The target is a blue light sensor protein from Brevundimonas, possibly a single domain of it. The site centers on a strand running from R78 to L84, with neighboring loops and the helix carrying L65 and R69.

Target sequence: MPRLHRVLYESTATGSTDSLLNVATILGQSQRNNSQTNLTGALVAHRGRFIQVIEGPAEAIDALLDRLRVDPRHKDLRVIDRALVEQRSFDSWSMASARVTPEVEPLLDRIVDRLDTSVAETVEALRAATA

The binder is a nanobody, numbered sequentially along its chain rather than by an antibody scheme.

Starting binder: QVQLQESGGGLVQPGGSLRLSCAASGSDFRITVMGWYRQVPGKERELVATINAAGGTNFADSARGRFTISRGNAKNTVYLQMNNLKPEDTAVYYCWSWGTGIGSGSTWGQGTQVTVSS

Modelled complex:
């Protein structure tokens, strides 16, 4: 069984983040051949930034990050944390869109403001905020 | 544009210790995560430990409790303190980083050999 990695990143949107199409397009790239890559996680848009947690095999995550770095709908991709994890926090077979809830918003604010934040708390809050 | 230089590898007896260092250099970058992977010839490179900008650390099960990872005050250097070394820790150890700015992305060092003789 491949070892499970988790990456948390943020990036800056180059256009509107309000459109479901923009979010779905980034999620679509992360979910292409998802059953073969076994990636799960959550993506949220907040204050002109995309913030995403990605779980899966290292090779699949690296391939996704390579594609995301060149996607023109965002820029300045910043990996905040990379870890080995024993189990997934997200139980869907695909990337889920999260809503900005009152519980998650302060954690996202800290990421956007480049302040220290608990990665574990951020991942859990994103999990709870997925639709 | 980021370059990583490892040092500190060598030959050590089982139960011994080594400290690996990795220094990042280059222009116009900010490193957000640094860490160490290792590779035995013929096997896949595996993650050993990472440290993020806030000081949070992550370890593979094989390293937890025996290794510690730390980052220098300027945050461009990472150290791996390896204690109670075992023959199965024999590998080439690679420094890894993720940087932002111009030329952002993943960077690998050239590797440093650690050999634990039985």
């Amino acid at each position: 069984m491949p070892r499970l990695h988790r990456v948390l990143y943020e990036s800056t949107a180059t256009g509107s983040t309000d459109s479901l199409l923009n979010v779905a397009t980034i999620l679509g790239q992360s979910q292409r051949n998802n059953s073969q890559t076994n990636l799960t996680g959550a993506l949220v848009a907040h204050r002109g930034r995309f913030i995403q947690v990605i779980e899966g095999p290292a090779e699949a995550i690296d391939a996704l990050l390579d594609r995301l770095r060149v996607d023109p709908r965002h820029k300045d991709l910043r990996v905040i944390d990379r870890a080995l994890v024993e189990q997934r926090s997200f139980d869907s077979w695909s990337m889920a869109s999260a809503r900005v809830t009152p519980e998650v918003e302060p954690l996202l604010d800290r990421i956007v403001d480049r302040l220290d934040t608990s990665v574990a708390e951020t991942v859990e809050a994103l999990r709870a905020a997925t639709a | 544009q980021v370059q990583l230089q490892e040092s500190g590898g060598g030959l050590v007896q089982p139960g011994g210790s080594l400290r690996l260092s990795c220094a990042a250099s280059g222009s116009d970058f900010r490193i957000t995560v640094m860490g160490w992977y290792r590779q035995v010839p013929g096997k896949e490179r595996e993650l050993v430990a990472t440290i993020n900008a806030a000081g949070g650390t992550n370890f593979a099960d094989s390293a937890r409790g025996r290794f510690t990872i730390s980052r220098g005050n300027a945050k461009n250097t990472v150290y791996l303190q390896m204690n109670n070394l075992k023959p199965e820790d024999t590998a080439v150890y690679y420094c890894w980083s993720w940087g932002t700015g111009i030329g952002s992305g993943s960077t690998w060092g050239q590797g440093t050999q650690v050999t634990v003789s039985s």

All structures and binding outcomes here are computer predictions, not measurements. Each variant is built on the running best and compared with it.

## Variant 1

Q: Binder T32, in CDR1, rests against target R78 and hydrogen bonds to the V79 backbone. Binder N58, in CDR2, hydrogen bonds to target D81 and the R82 backbone and touches A83. What does T32W+N58K do?

A: It ranks far lower, and the model cannot place the binder reliably. Both short polar side chains become much longer, probably disrupting close hydrogen bonds to the strand. Either substitution could be responsible.

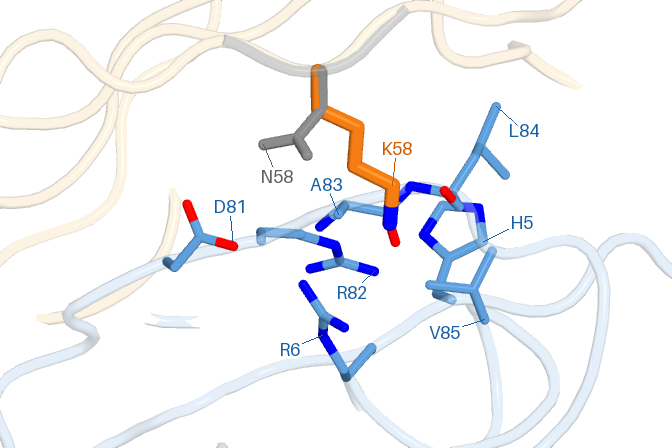
N58K near target D81, R82 and A83, overlaid on the earlier pose, with the old side chain gray, the new one orange and target residues blue. Dashes in these pictures mark polar contacts in a single prediction; the discussion ignores those that don't recur across predictions.

## Variant 2

Q: Binder T100, in CDR3, lies against target R78, while binder N58 bonds to D81 and R82. How does N58G+T100F fare?

A: The calculation strongly disfavors it and leaves its pose uncertain. Glycine has no side chain to hydrogen bond with, and phenylalanine may be too bulky beside R78.

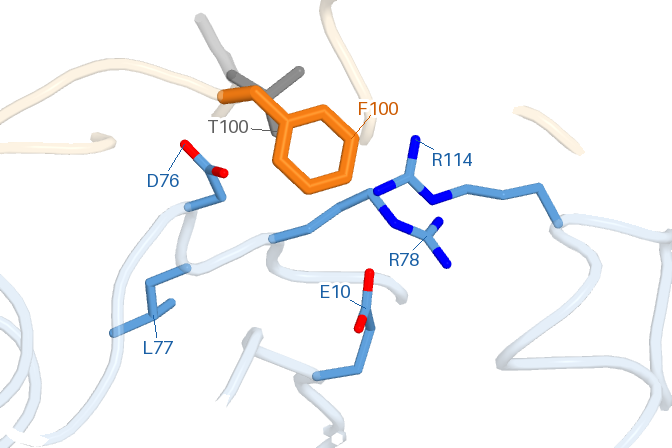
T100F near target D76, L77 and R78, overlaid on the earlier pose.

## Variant 3

Q: Binder S104, in CDR3, hydrogen bonds through its backbone to target R69, and binder N58 pairs with D81. Is N58D+S104E expected to help or hurt?

A: It is expected to hurt badly, with no dependable pose. Aspartate keeps asparagine's shape but loses its hydrogen bond donor and brings negative charge toward D81. That could outweigh any attraction between the new glutamate and R69.

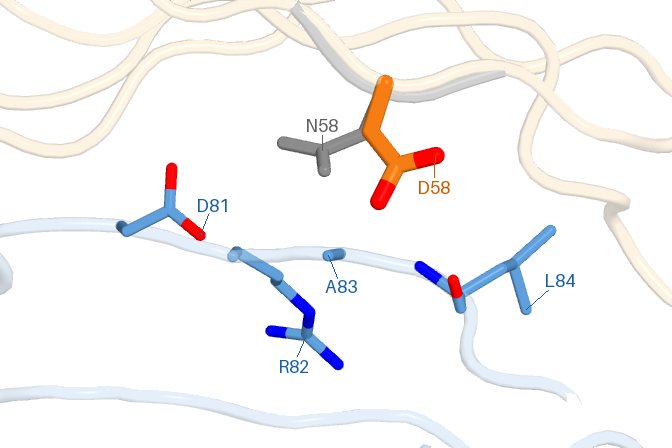
N58D beside target D81 and R82, overlaid on the earlier pose.

## Variant 4

Q: In CDR3, binder W98 nestles among target L65, R69, L77 and V79, and binder G105 grazes R69. What follows from W98I+G105A?

A: The pair is predicted to destabilize the complex greatly, and no clear binding mode emerges. Isoleucine is hydrophobic but probably cannot cover this patch as the broad indole ring does. Alanine may also restrict the loop.

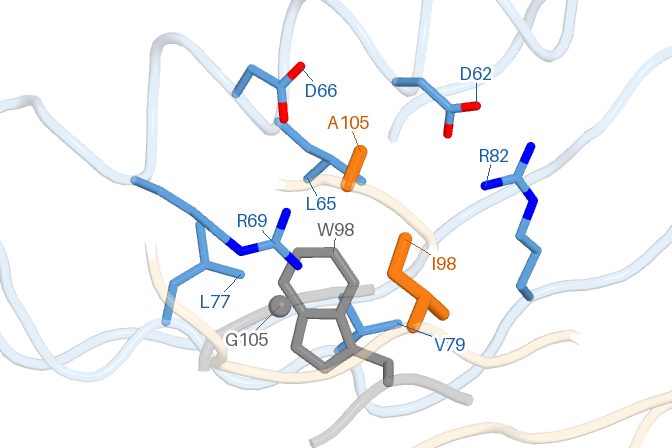
W98I+G105A with target L65, R69, L77 and V79.

## Variant 5

Q: Binder N52 and N58, both in CDR2, hydrogen bond to target D81. Where does N52T+N58F rank?

A: It ranks far lower, without a trustworthy pose. Threonine may not reach D81, and phenylalanine cannot donate a hydrogen bond, so the aspartate could lose both partners.

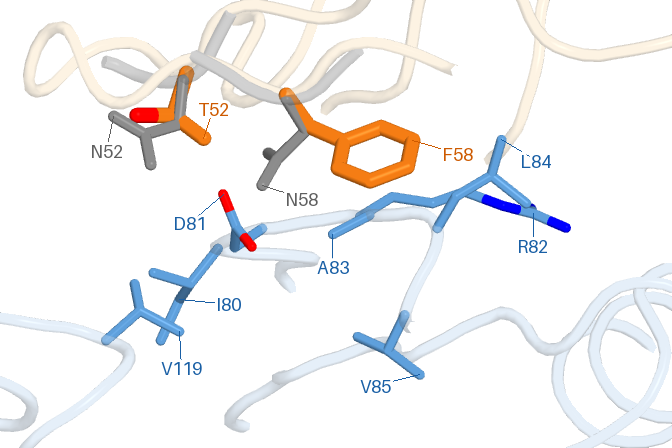
N52T+N58F around target I80, D81 and R82, overlaid on the earlier pose.

## Variant 6

Q: With binder N58 bonded to target D81 and R82, and binder T100 against R78, what does N58Y+T100R do?

A: It is computed to be highly unfavorable, and its placement is unresolved. Tyrosine's hydroxyl probably lies too far out to replace the amide, while the new arginine may repel R78.

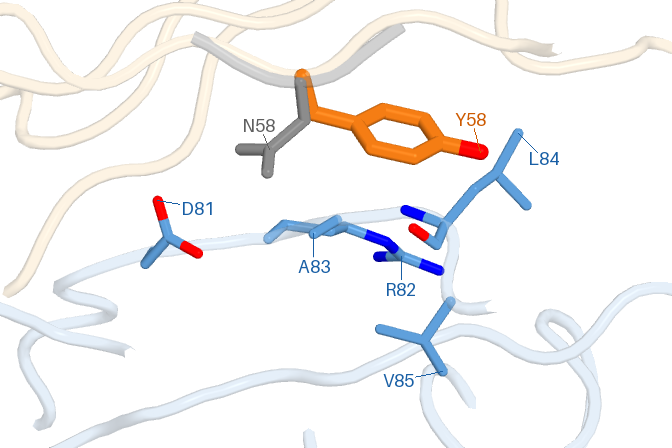
N58Y near target D81, R82 and A83, overlaid on the earlier pose.

## Variant 7

Q: Binder A54, in CDR2, contacts target D116, and binder T100 contacts R78. How does A54G+T100V compare?

A: It is favored by the calculation and becomes the running best. G54 only brushes D116, while V100 stays against R78. Valine swaps threonine's hydroxyl for a methyl, which may suit the hydrocarbon stem of arginine, and glycine may ease the CDR2 turn. Neither is tested alone, so the credit cannot be divided.

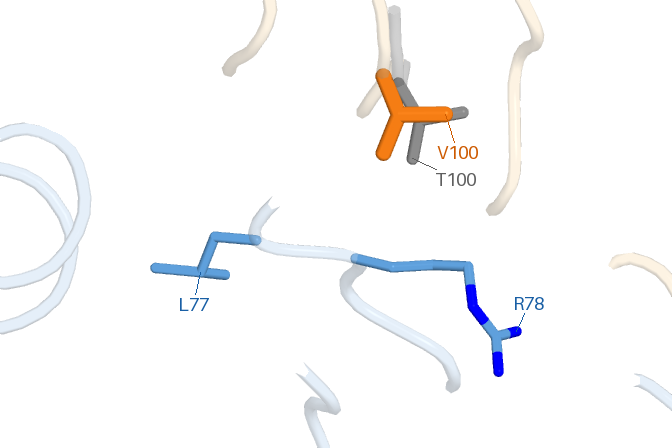
T100V beside target L77 and R78.

## Variant 8

Q: Binder N52 bonds to target D81. In the running best, binder W98 sits in its patch and also hydrogen bonds to the target L77 backbone. What comes of N52Q+W98Y?

A: Though conservative, the pair is expected to hurt severely, and the model settles on no pose. Glutamine's extra carbon may misplace the amide, and tyrosine may match neither the indole's footprint nor its hydrogen bond geometry.

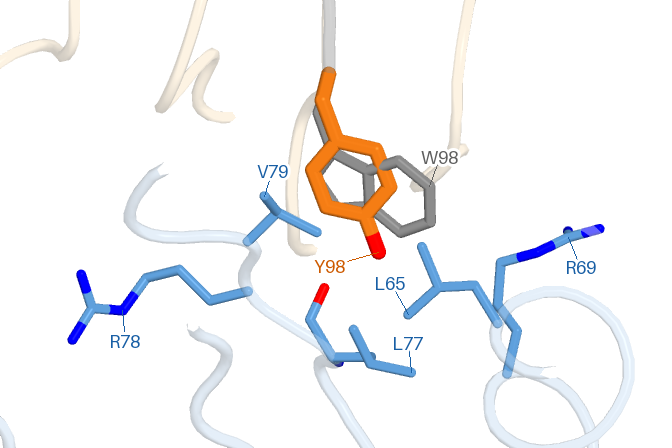
W98Y among target L65, R69, L77 and V79, overlaid on the earlier pose.

## Variant 9

Q: Binder R30, in CDR1, sits near the similarly charged target R114. Binder I102, in CDR3, makes no lasting contact with the target. What is the effect of R30K+I102R?

A: The variant ranks higher and takes over as the running best. Neither new residue touches the target consistently. Lysine is still positive but may ease repulsion by staying clear of R114. The contacts do not explain any contribution from R102.

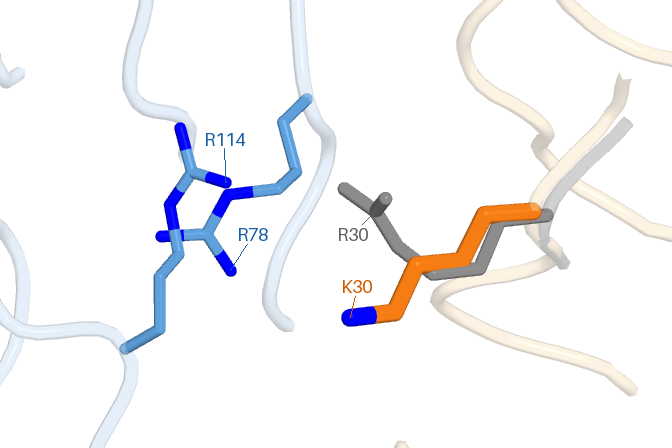
R30K with target R78 and R114.

## Variant 10

Q: Binder W96, in CDR3, lies against target R82, and binder N52 bonds to D81. How does N52R+W96F fare?

A: It is strongly disfavored by the calculation, with no reliable arrangement of the chains. Arginine complements D81 in charge but is probably too long here. Phenylalanine also offers R82 a smaller aromatic face.

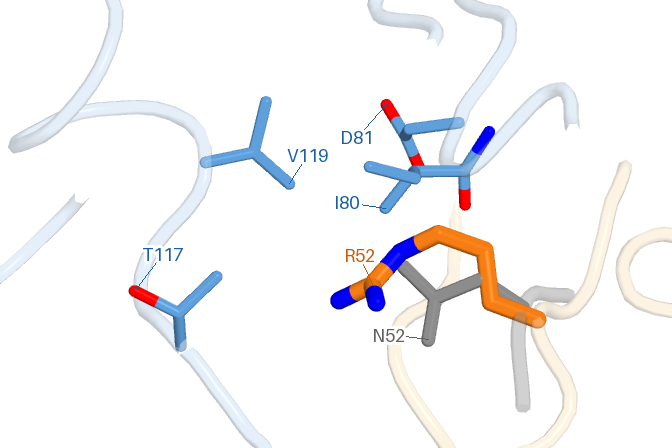
N52R near target I80 and D81, overlaid on the earlier pose.

## Variant 11

Q: Binder T32 meets target R78 and the V79 backbone, and binder N52 meets D81. What happens with T32R+N52Y?

A: The calculation ranks it much lower and cannot fix its pose. Like tryptophan earlier, arginine at 32 gives up the short hydroxyl side chain, and it may also repel R78. Tyrosine could crowd D81.

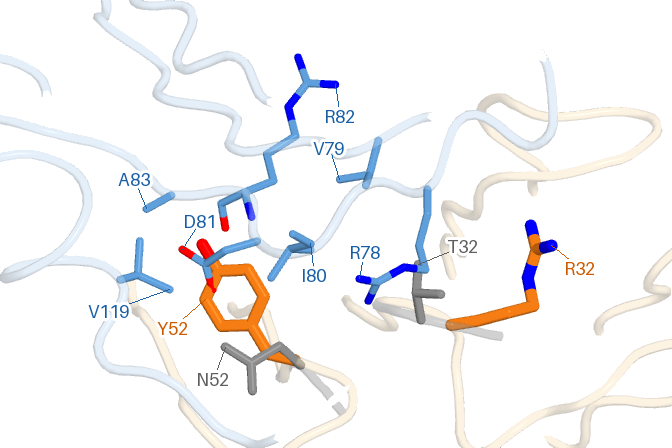
T32R+N52Y along target R78 to A83, overlaid on the earlier pose.

## Variant 12

Q: Binder N52 bonds to target D81, and binder G105 skims R69. Is N52I+G105D favorable or unfavorable?

A: It is computed to be very unfavorable, leaving the pose in doubt. Isoleucine offers D81 no hydrogen bond. Aspartate might attract R69, but like alanine it could cost the loop flexibility.

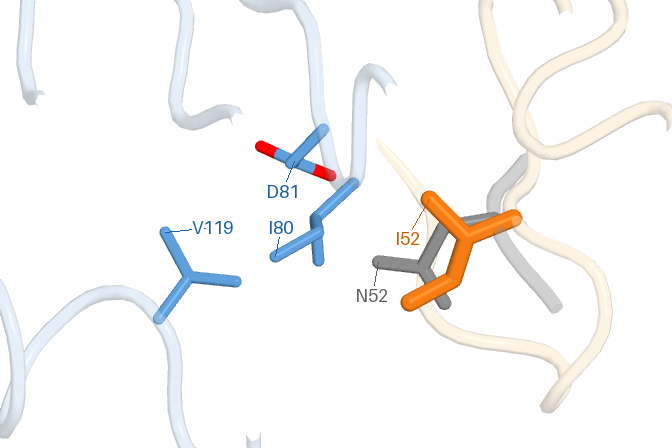
N52I beside target I80 and D81, overlaid on the earlier pose.

## Variant 13

Q: Binder N58 bonds to the backbone of target R82 and to D81, while binder W96 leans on R82. What does N58Y+W96F do?

A: It is predicted to destabilize the complex sharply, and no convincing pose remains. Both substitutions may loosen the hold on R82. Each has appeared in another low-ranking pair, but never alone.

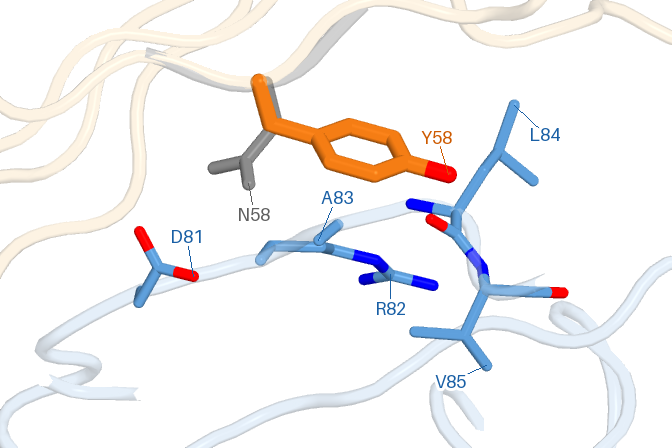
N58Y next to target D81 through V85, overlaid on the earlier pose.

## Variant 14

Q: Binder V33, in CDR1, fits against target V79 and I80, and binder S104 now only grazes R69. How does V33S+S104T rank?

A: It ranks far below the running best, with uncertain placement. Serine probably gives up hydrophobic contact with the strand, although an effect of threonine on CDR3 cannot be excluded.

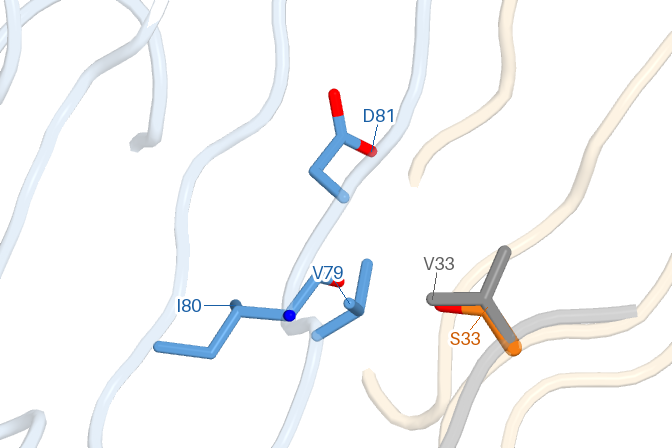
V33S near target V79 and I80, overlaid on the earlier pose.

## Variant 15

Q: Binder V33 touches target V79 and I80, and binder V100 touches D76 and R78. What is expected of V33M+V100F?

A: It is expected to hurt greatly, and the binder finds no clear position. Both residues stay hydrophobic but grow, suggesting limited room. Phenylalanine at 100 also appeared in variant 2, which ranked far lower too.

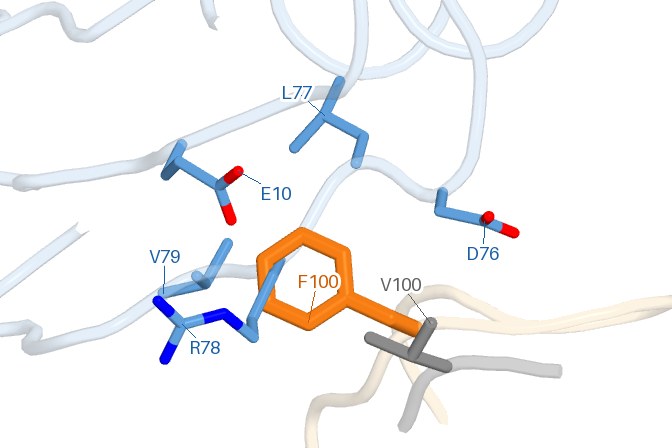
V100F near target D76 and R78, overlaid on the earlier pose.

## Variant 16

Q: Binder V33 lies against target V79 and I80, and binder G54 lightly contacts D116. What results from V33F+G54L?

A: The calculation heavily disfavors it and yields no credible pose. Taken with serine and methionine, phenylalanine suggests that position 33 needs valine's compact, nonpolar shape. Leucine may also strain the turn or crowd D116.

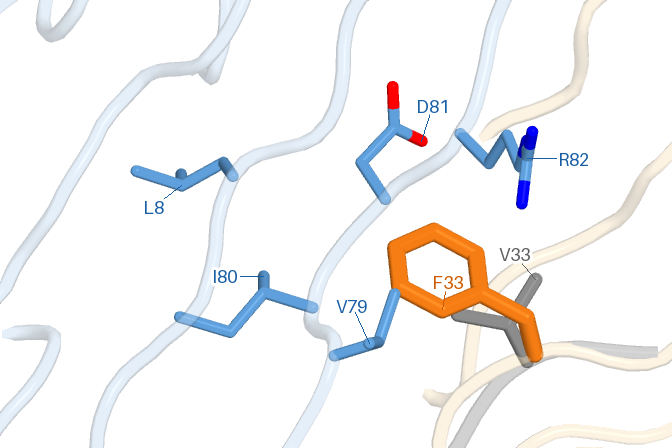
V33F near target V79 and I80, overlaid on the earlier pose.

## What this target wants

The best design overall carries R30K+A54G+T100V+I102R. It ranks far higher than the start, and its interface is predicted with confidence.

Final binder: QVQLQESGGGLVQPGGSLRLSCAASGSDFKITVMGWYRQVPGKERELVATINAGGGTNFADSARGRFTISRGNAKNTVYLQMNNLKPEDTAVYYCWSWGVGRGSGSTWGQGTQVTVSS

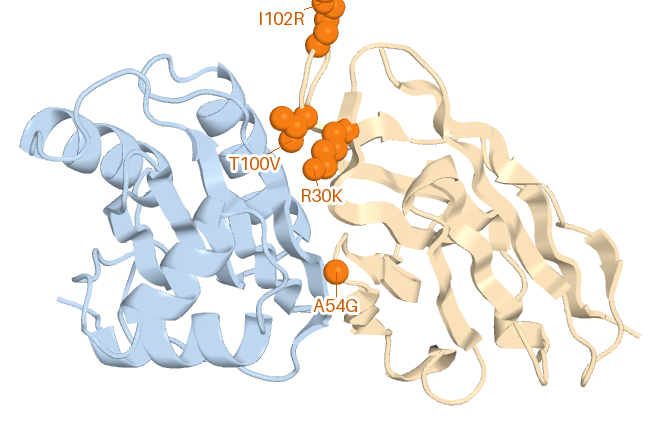
The final complex, with the target pale blue, the binder pale orange and side chains that differ from the start as orange spheres.

Because every substitution came paired, preferences at single positions are inferences. The predictions favor short polar binder residues along the target strand: T32 and T50 for the V79 and R82 backbones, and N52 and N58 for D81. Every variant replacing either asparagine ranks far lower.

Around these hydrogen bonds, the predictions favor hydrophobic side chains of matched size. Binder V33 fits V79 and I80, and V100 fits beside D76 and R78. W96 covers R82, while W98 spans L65 and L77 through V79 and bonds to the L77 backbone. Framework L47, never varied, contacts H5, A83 and L84.

The predicted gains come from the margins and from a swap that preserves shape: glycine at 54 with valine at 100, and lysine at 30 with arginine at 102. The calculations suggest avoiding bulk at 32, 33, 54 and 100, smaller replacements for either tryptophan, and any loss of the amides that hold target D81.